The starting design is a 90-residue minibinder modelled against CheW, a bacterial chemotaxis protein. All structures and outcomes here are computed, so a verdict describes how good an interface is predicted to be and rests on no experiment.

Target sequence: MDMDAFDGDEDAQKGKFLTFHLANEDYGIEIRFVTEIIGIQKITEVPEMPDYVKGVINLRGKVIPVMDVRRRFRLPPREYDDRTCIIVVDVGSRAVGLVVDKVNEVADISDSQIEPAPRAGSDKAGQYIRGMGKIGDEVKILLDVNRLLFDEELAGLGS

Starting design: GYSFEVPYDEDLEKRLREKLKGKYKQLRILLQVAMKKAAMDPEGRRAELTGTVGGKTVRVIAEISENNIVRFTFNDEEIAEFVKRLLEEQ

A model of the two together, with the target as the first chain:
């Protein structure tokens, strides 16, 4: 049976992403990993962590480490404001809050709209890029959430 | 919680984008993510998402029936009534 024969399920076959802003670029992560989208709140700093780990937050009794994605990617620093968001992502074994400049849109980006990232492999951010999603004239930098969350430096935060 | 139901179809996505603009963008995103996660859930067709809207913590549950009706359940009555009213207009 041809899977393309599912007329009413064409959207179910497309990848679904939450896009967000960092500096002058739009990024995206798969919504299946997203569990919370909250405004910036007090982050309890934890000493002796990588500089991109801002600390932890308490979400209904669960302690969640928080990563400043601008610092993770060595982008220019920015003061947090009322648009700054924490996107909590969960891959079953690990949950992390991602601080981003602001959330942008929910978008359907099919595999046919995703191209390999151009020559970015030496950049810090490049190792976490799944590909470049094209939506009309816009390009979104799609991140691999598993690579982002399973960095060796983050392994000690949940222990 | 405070619940209402609407048809789950392509028109719902358009109505969310049209009705929840500007300062309501965060609420729209919360609803869209909950709804799309529910549609992707193979067993229960249900998802819960938490977010901040207007300084408040908002929890929304989206449940999609076999008849393609989505039920939204909120922890906040004013937000539930507001969204319900917007989605029932024209």
């Amino acid at each position: 049976m041809d899977m393309d024969a599912f007329d009413g399920d064409e959207d179910a076959q497309k990848g679904k992403f939450l896009t967000f802003h960092l500096a002058n670029e739009d990024y995206g992560i798969e919504i299946r990993f997203v569990t919370e989208i909250i405004g910036i709140q007090k982050i309890t700093e934890v000493p002796e962590m990588p500089d991109y780990v801002k600390g932890v937050i308490n979400l209904r009794g669960k302690v969640i480490p928080v990563m400043d994605v601008r610092r993770r990617f060595r982008l220019p620093p920015r003061e947090y404001d009322d648009r700054t968001c924490i996107i909590v992502v969960d891959v079953g074994s690990r949950a992390v809050g991602l601080v981003v400049d602001k959330v942008n849109e929910v978008a359907d980006i099919s595999d046919s709209q995703i191209e390999p990232a151009p020559r970015a492999g030496s950049d810090k951010a490049g190792q976490y890029i799944r590909g470049m999603g094209k939506i009309g004239d816009e390009v979104k930098i799609l991140l691999d959430v598993n690579r982002l969350l399973f960095d060796e430096e983050l392994a000690g935060l949940g222990s | 919680g405070y619940s209402f139901e609407v048809p789950y179809d392509e028109d719902l996505e358009k109505r969310l984008r049209e009705k929840l603009k500007g300062k309501y963008k965060q609420l729209r995103i919360l609803l869209q993510v909950a709804m799309k996660k529910a549609a992707m859930d193979p067993e229960g067709r249900r998802a819960e998402l938490t977010g901040t809207v207007g300084g408040k913590t908002v929890r929304v549950i989206a449940e999609i029936s076999e008849n393609n009706i989505v039920r939204f359940t909120f922890n906040d009555e004013e937000i539930a009534e507001f969204v319900k009213r917007l989605l029932e207009e024209q």

The binder's second helix lies across target Ile31, Val103 and Val106, with salt bridges from binder Arg28 to target Glu105 and from binder Lys36 to target Asp108. Arg17, on the binder's first helix, also reaches Glu105. Alongside, the binder's second strand pairs with a target strand, as binder Thr50 and Thr52 form backbone hydrogen bonds with target Ile37.

Each variant carries one swap in the binder and is compared with the template, meaning the best design so far.

What does Gln32His, in the second helix, do to the starting design?

Result: The predicted effect is negative. Gln32 rests against target Val106, whereas the histidine variant has no reliably modelled position on the target. A flexible glutamine may settle against the valine more easily than a rigid ring can.

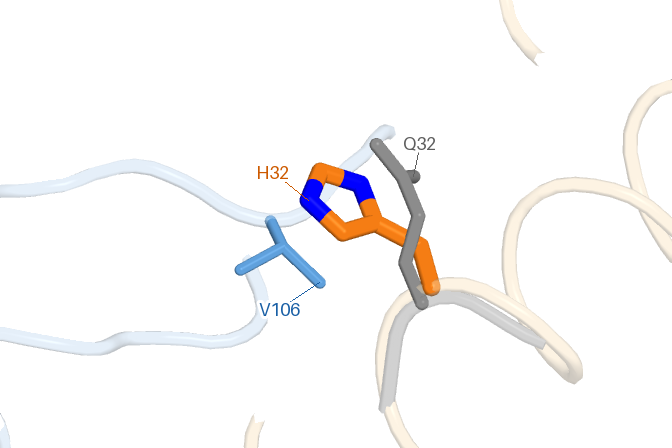
Gln32His beside target Val106, with the old side chain in gray, the new one in orange and the target in blue. Throughout, dashed lines are the polar contacts of just the one model drawn; the text counts only contacts that most of the models share.

How does Gln26Ser, earlier in the same helix, compare with the template?

Result: It scores below the template. Gln26 hydrogen bonds to the backbone of target Ile37, and with serine the binder's placement becomes uncertain. Serine is also polar, but is probably too short to make that bond.

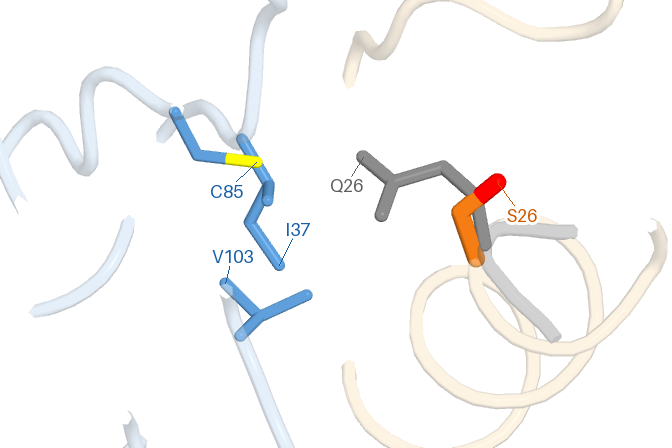
Gln26Ser laid onto the earlier design's pose, with target Ile37, Cys85 and Val103.

What follows from Lys37Leu, toward the far end of that helix?

Result: A large predicted loss. Lys37 lies against target Ile31 and hydrogen bonds to the backbone of target Val34. The leucine variant yields no dependable pose. Leucine could supply nonpolar contact, but it has no side-chain donor for the backbone, which may explain the loss.

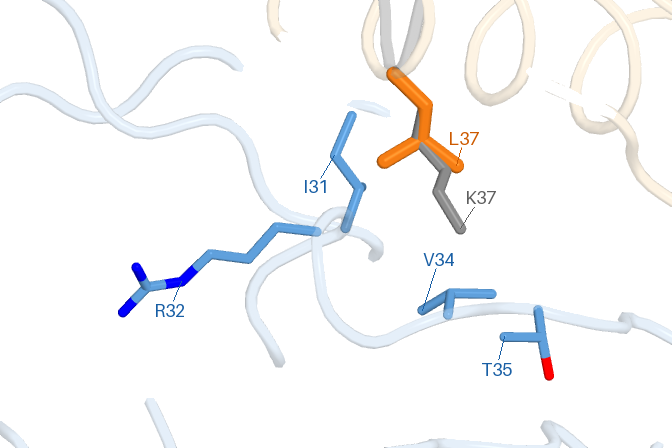
Lys37Leu laid onto the earlier design's pose, with target Ile31, Arg32, Val34 and Thr35.

How does Lys23Pro fare in the loop before the second helix?

Result: It scores far above the template. Neither lysine nor proline keeps a steady contact with the target, so contacts do not explain the gain. Proline restricts backbone motion and might help set up the helix that follows. Pro23 is carried forward.

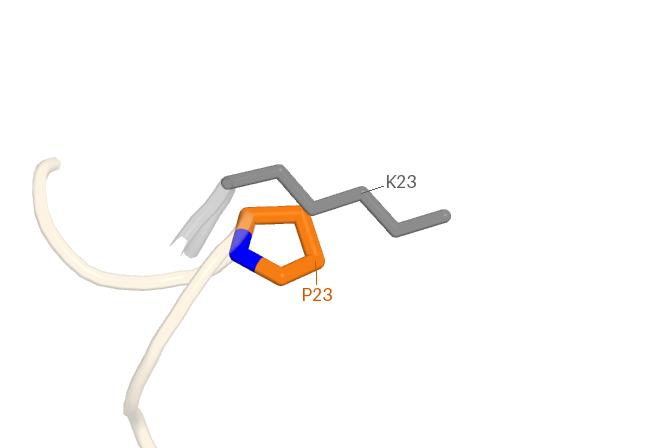
Lys23Pro, with no target residue close enough to be drawn.

What is the effect of Ile29Phe, in the middle of the second helix?

Result: The swap is predicted to be very damaging. In this template, Ile29 only grazes target Leu18, Ile37 and the stretch from Val103 to Val106. With phenylalanine, no trustworthy arrangement emerges. Light contact need not mean spare room, and the ring may be too large for a position with so many neighbors.

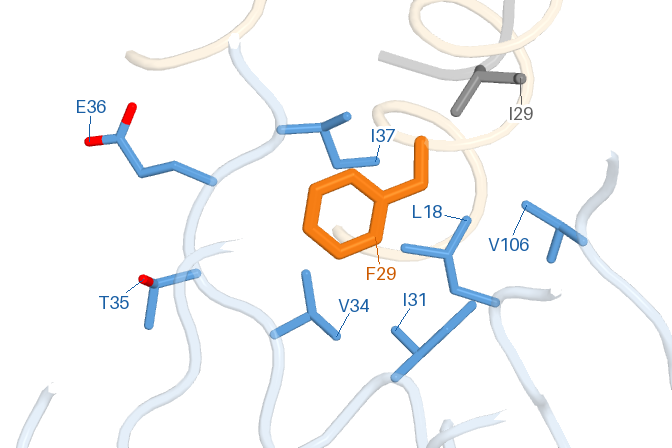
Ile29Phe with target Leu18, Ile31, Val34, Thr35, Glu36, Ile37 and Val106.

What happens with Leu49Phe, on the binder's second strand?

Result: The predicted effect is strongly negative. Leu49 touches target Val34 and Thr35, and phenylalanine extends this to Glu36 and Ile37. Meanwhile, binder Lys37 gains a hydrogen bond to the backbone of target Ile31 and loses contact with target Arg32. The ring may be nudging its surroundings out of their preferred fit, so broader contact alone is a poor guide.

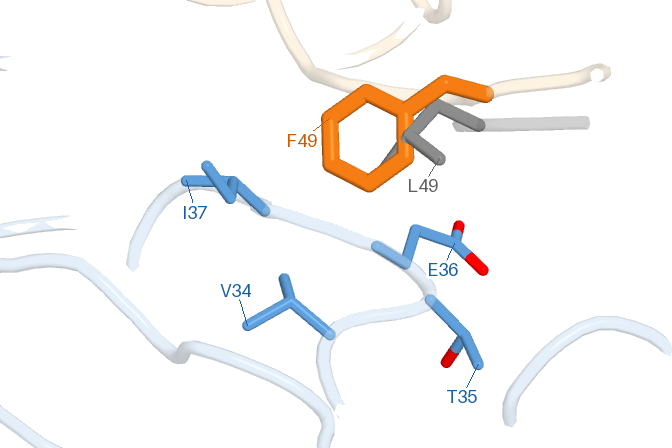
Leu49Phe with target Val34, Thr35, Glu36 and Ile37.

Where does Lys36Arg, in the second helix, stand against the template?

Result: Far below it. Like lysine, arginine packs against target Lys16, Ile31 and Val106 and forms a salt bridge with target Asp108. These unchanged contacts leave the drop unexplained, though the broader tip of arginine may fit less comfortably.

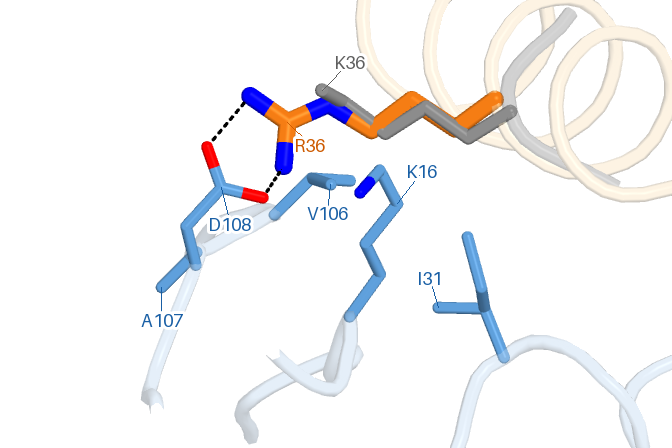
Lys36Arg with target Lys16, Ile31, Val106, Ala107 and Asp108.

What does Lys37Arg do at the next position?

Result: It brings a large predicted loss. In this template, Lys37 contacts target Ile31 and Arg32 while bonding to the backbone of target Val34. The arginine variant cannot be placed with confidence. Since it retains both positive charge and hydrogen-bond donors, the particular length and compact tip of lysine seem to matter.

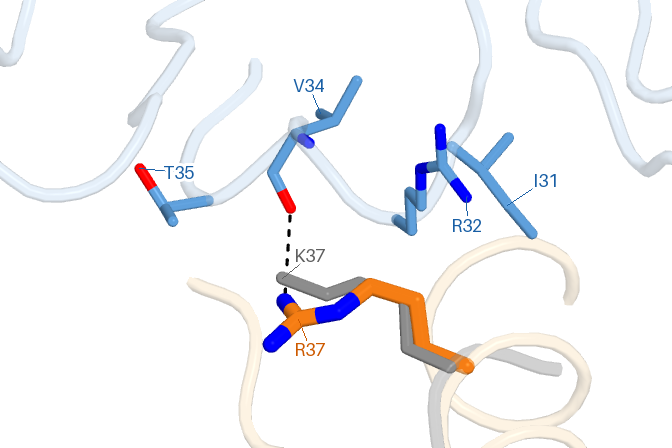
Lys37Arg with target Ile31, Arg32, Val34 and Thr35.

How does the design respond to Gln32Phe?

Result: The variant scores far below the template. Glutamine's contact with target Val106 gives way to an uncertain pose. Although phenylalanine is hydrophobic like the valine, it joins histidine in suggesting that rings suit this spot poorly.

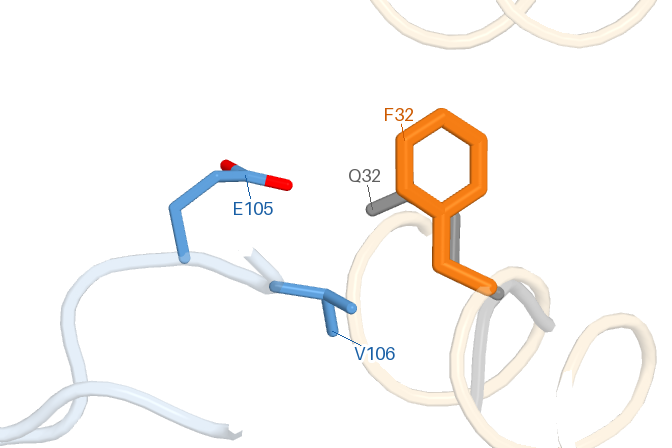
Gln32Phe with target Glu105 and Val106.

What comes of Gly44Asn, in the loop following the second helix?

Result: The swap is predicted to be advantageous. Position 44 has no lasting contact with the target before or after. Elsewhere, binder Leu30 now packs against target Ile37, and binder Arg59 no longer sits near the like-charged target Arg60. A small adjustment transmitted from the loop could account for the gain, although the link is indirect. Asn44 joins Pro23 in the template.

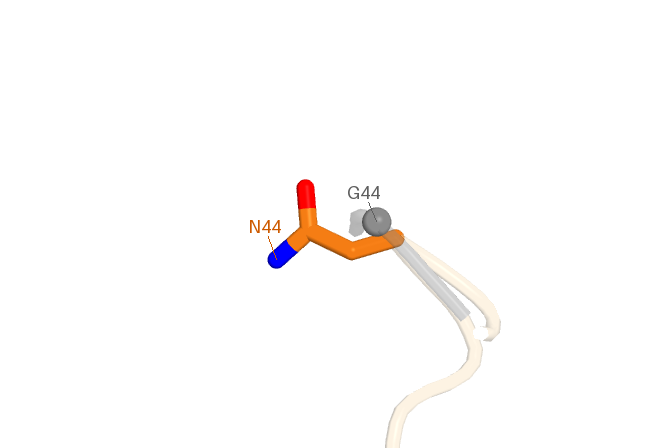
Gly44Asn, with no target residue near enough to be shown.

What does Gln32His do in a template carrying Pro23 and Asn44?

Result: Here the predicted effect is strongly negative. Histidine keeps glutamine's contact with target Val106, but binder Lys36 loses its own contact with that valine, and binder Gln26 loses its bond to the target Ile37 backbone. Binder Leu49 picks up contact with Ile37, while binder Arg59 again approaches target Arg60. The ring appears to fit only at a cost to other parts of the interface.

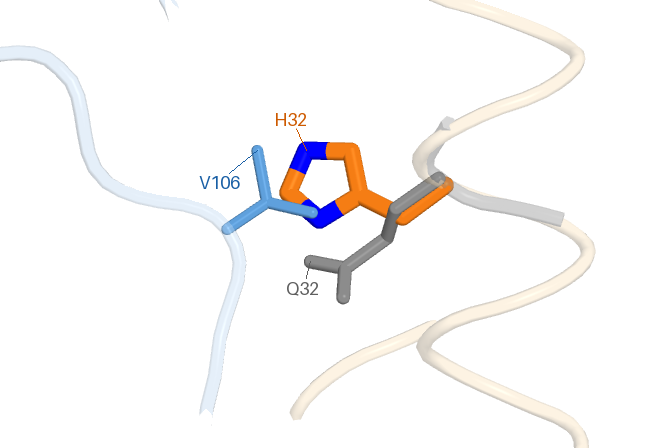
Gln32His in the template carrying Pro23 and Asn44, with target Val106.

How does Leu49Arg fare on the second strand?

Result: It is predicted to be highly damaging. Leu49 now rests on target Thr35, and the arginine variant has no convincing pose. A long, charged side chain is probably hard to accommodate where a compact nonpolar one meets the target strand.

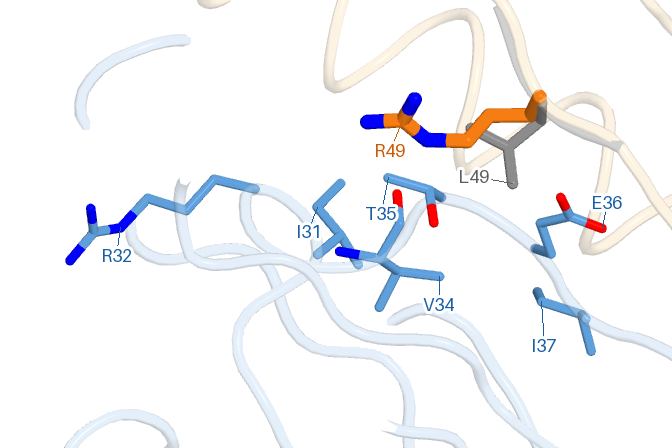
Leu49Arg laid onto the earlier design's pose, with target Ile31, Arg32, Val34, Thr35, Glu36 and Ile37.

What is the outcome of Lys37Glu, which reverses a charge in the second helix?

Result: A large predicted loss. Lysine contacts target Ile31 and Arg32 and bonds to the target Val34 backbone, while glutamate leaves the binder's position unresolved. Glutamate might seem a natural partner for Arg32, but it is shorter and cannot donate a hydrogen bond to a backbone carbonyl. All three replacements point to a need for lysine's combination of reach, shape and donor group.

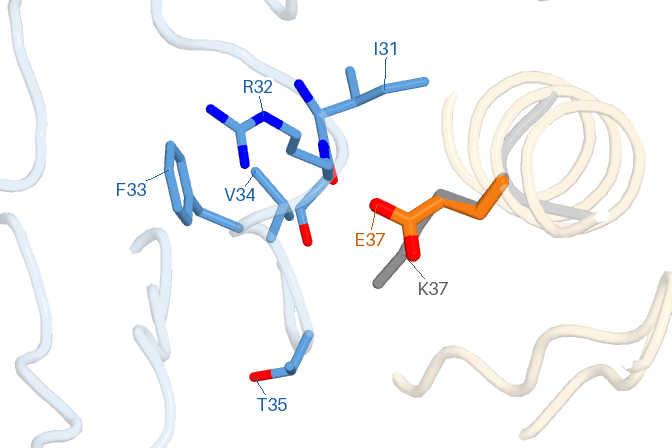
Lys37Glu laid onto the earlier design's pose, with target Ile31, Arg32, Phe33, Val34 and Thr35.

How does Leu49Ile compare with the template?

Result: It gives a predicted gain. Isoleucine keeps the contact with target Thr35 and adds one with target Ile37. Phenylalanine also reached Ile37, so that contact alone is unlikely to be the reason. Isoleucine probably helps by getting there without extra bulk or charge, and its branching near the backbone suits a strand. Ile49 is carried forward.

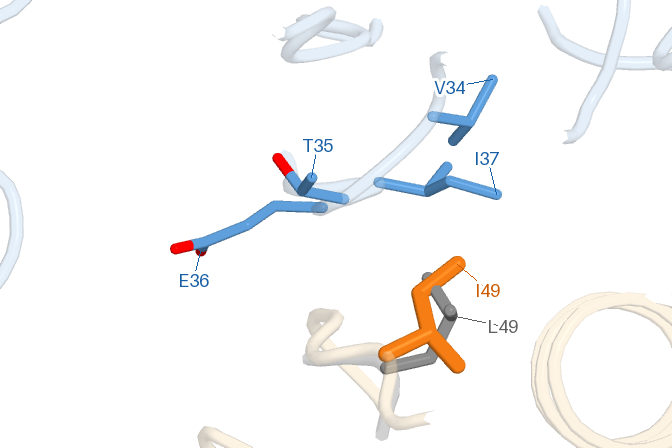
Leu49Ile with target Val34, Thr35, Glu36 and Ile37.

What does Gln26Arg do in the second helix?

Result: This variant scores below the template. Glutamine's hydrogen bond to the target Ile37 backbone disappears, and arginine merely brushes target Ile37, Ile38, Gly39, Cys85 and Val103. Binder Lys25 gains a hydrogen bond to target Asn104, which apparently does not compensate. With both a shorter and a longer residue falling behind, glutamine seems well matched to the distance.

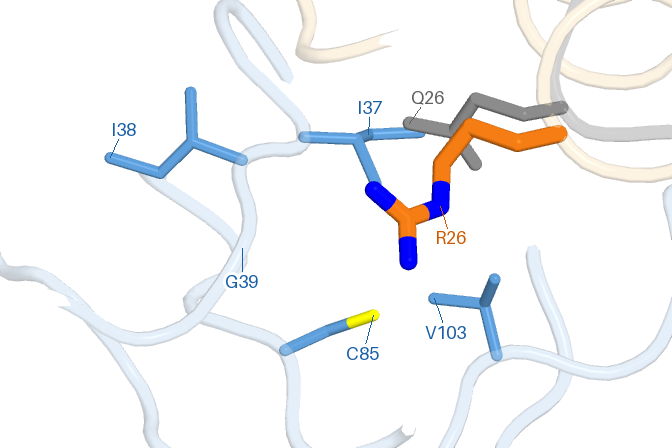
Gln26Arg with target Ile37, Ile38, Gly39, Cys85 and Val103.

The best design overall combines Lys23Pro, Gly44Asn and Leu49Ile. It scores far above the starting design, and its interface is predicted with confidence.

Final design: GYSFEVPYDEDLEKRLREKLKGPYKQLRILLQVAMKKAAMDPENRRAEITGTVGGKTVRVIAEISENNIVRFTFNDEEIAEFVKRLLEEQ

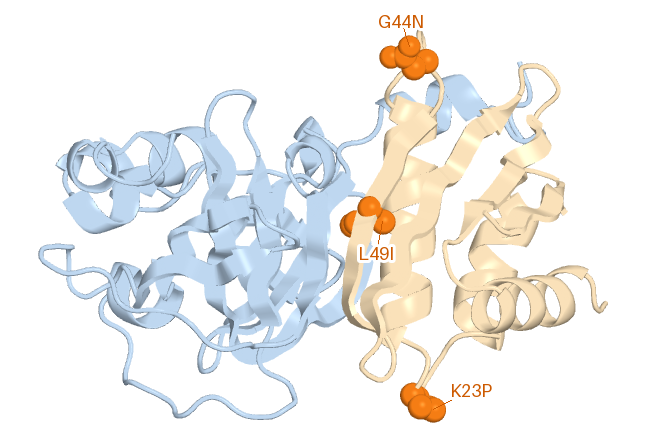
The whole final complex, with the target in pale blue, the binder in pale orange and the side chains that differ from the start as orange spheres.

For this face of CheW, the predictions favor a closely fitted helix beside a paired strand. On the binder's helix, they favor Gln26 and Lys37 for hydrogen bonds to the target backbone, Ile29 against target Val103, Gln32 against target Val106, and Lys36 opposite target Asp108. On the binder's strand, they favor a compact, branched, nonpolar Ile49 against target Thr35 and Ile37. Away from the contact surface, Pro23 and Asn44 are preferred in the loops.

Other modelled contacts persist but go untested by swaps: binder Arg17 and Arg28 pair with target Glu105, binder Val33 and Met40 cover target Ile31, and binder Thr50 and Thr52 hold the strand pairing.

The predictions argue against aromatic rings at binder positions 29, 32 and 49, serine at 26, and leucine or glutamate at 37. They also disfavor arginine at 26, 36, 37 and 49, even where it preserves the charge of a lysine.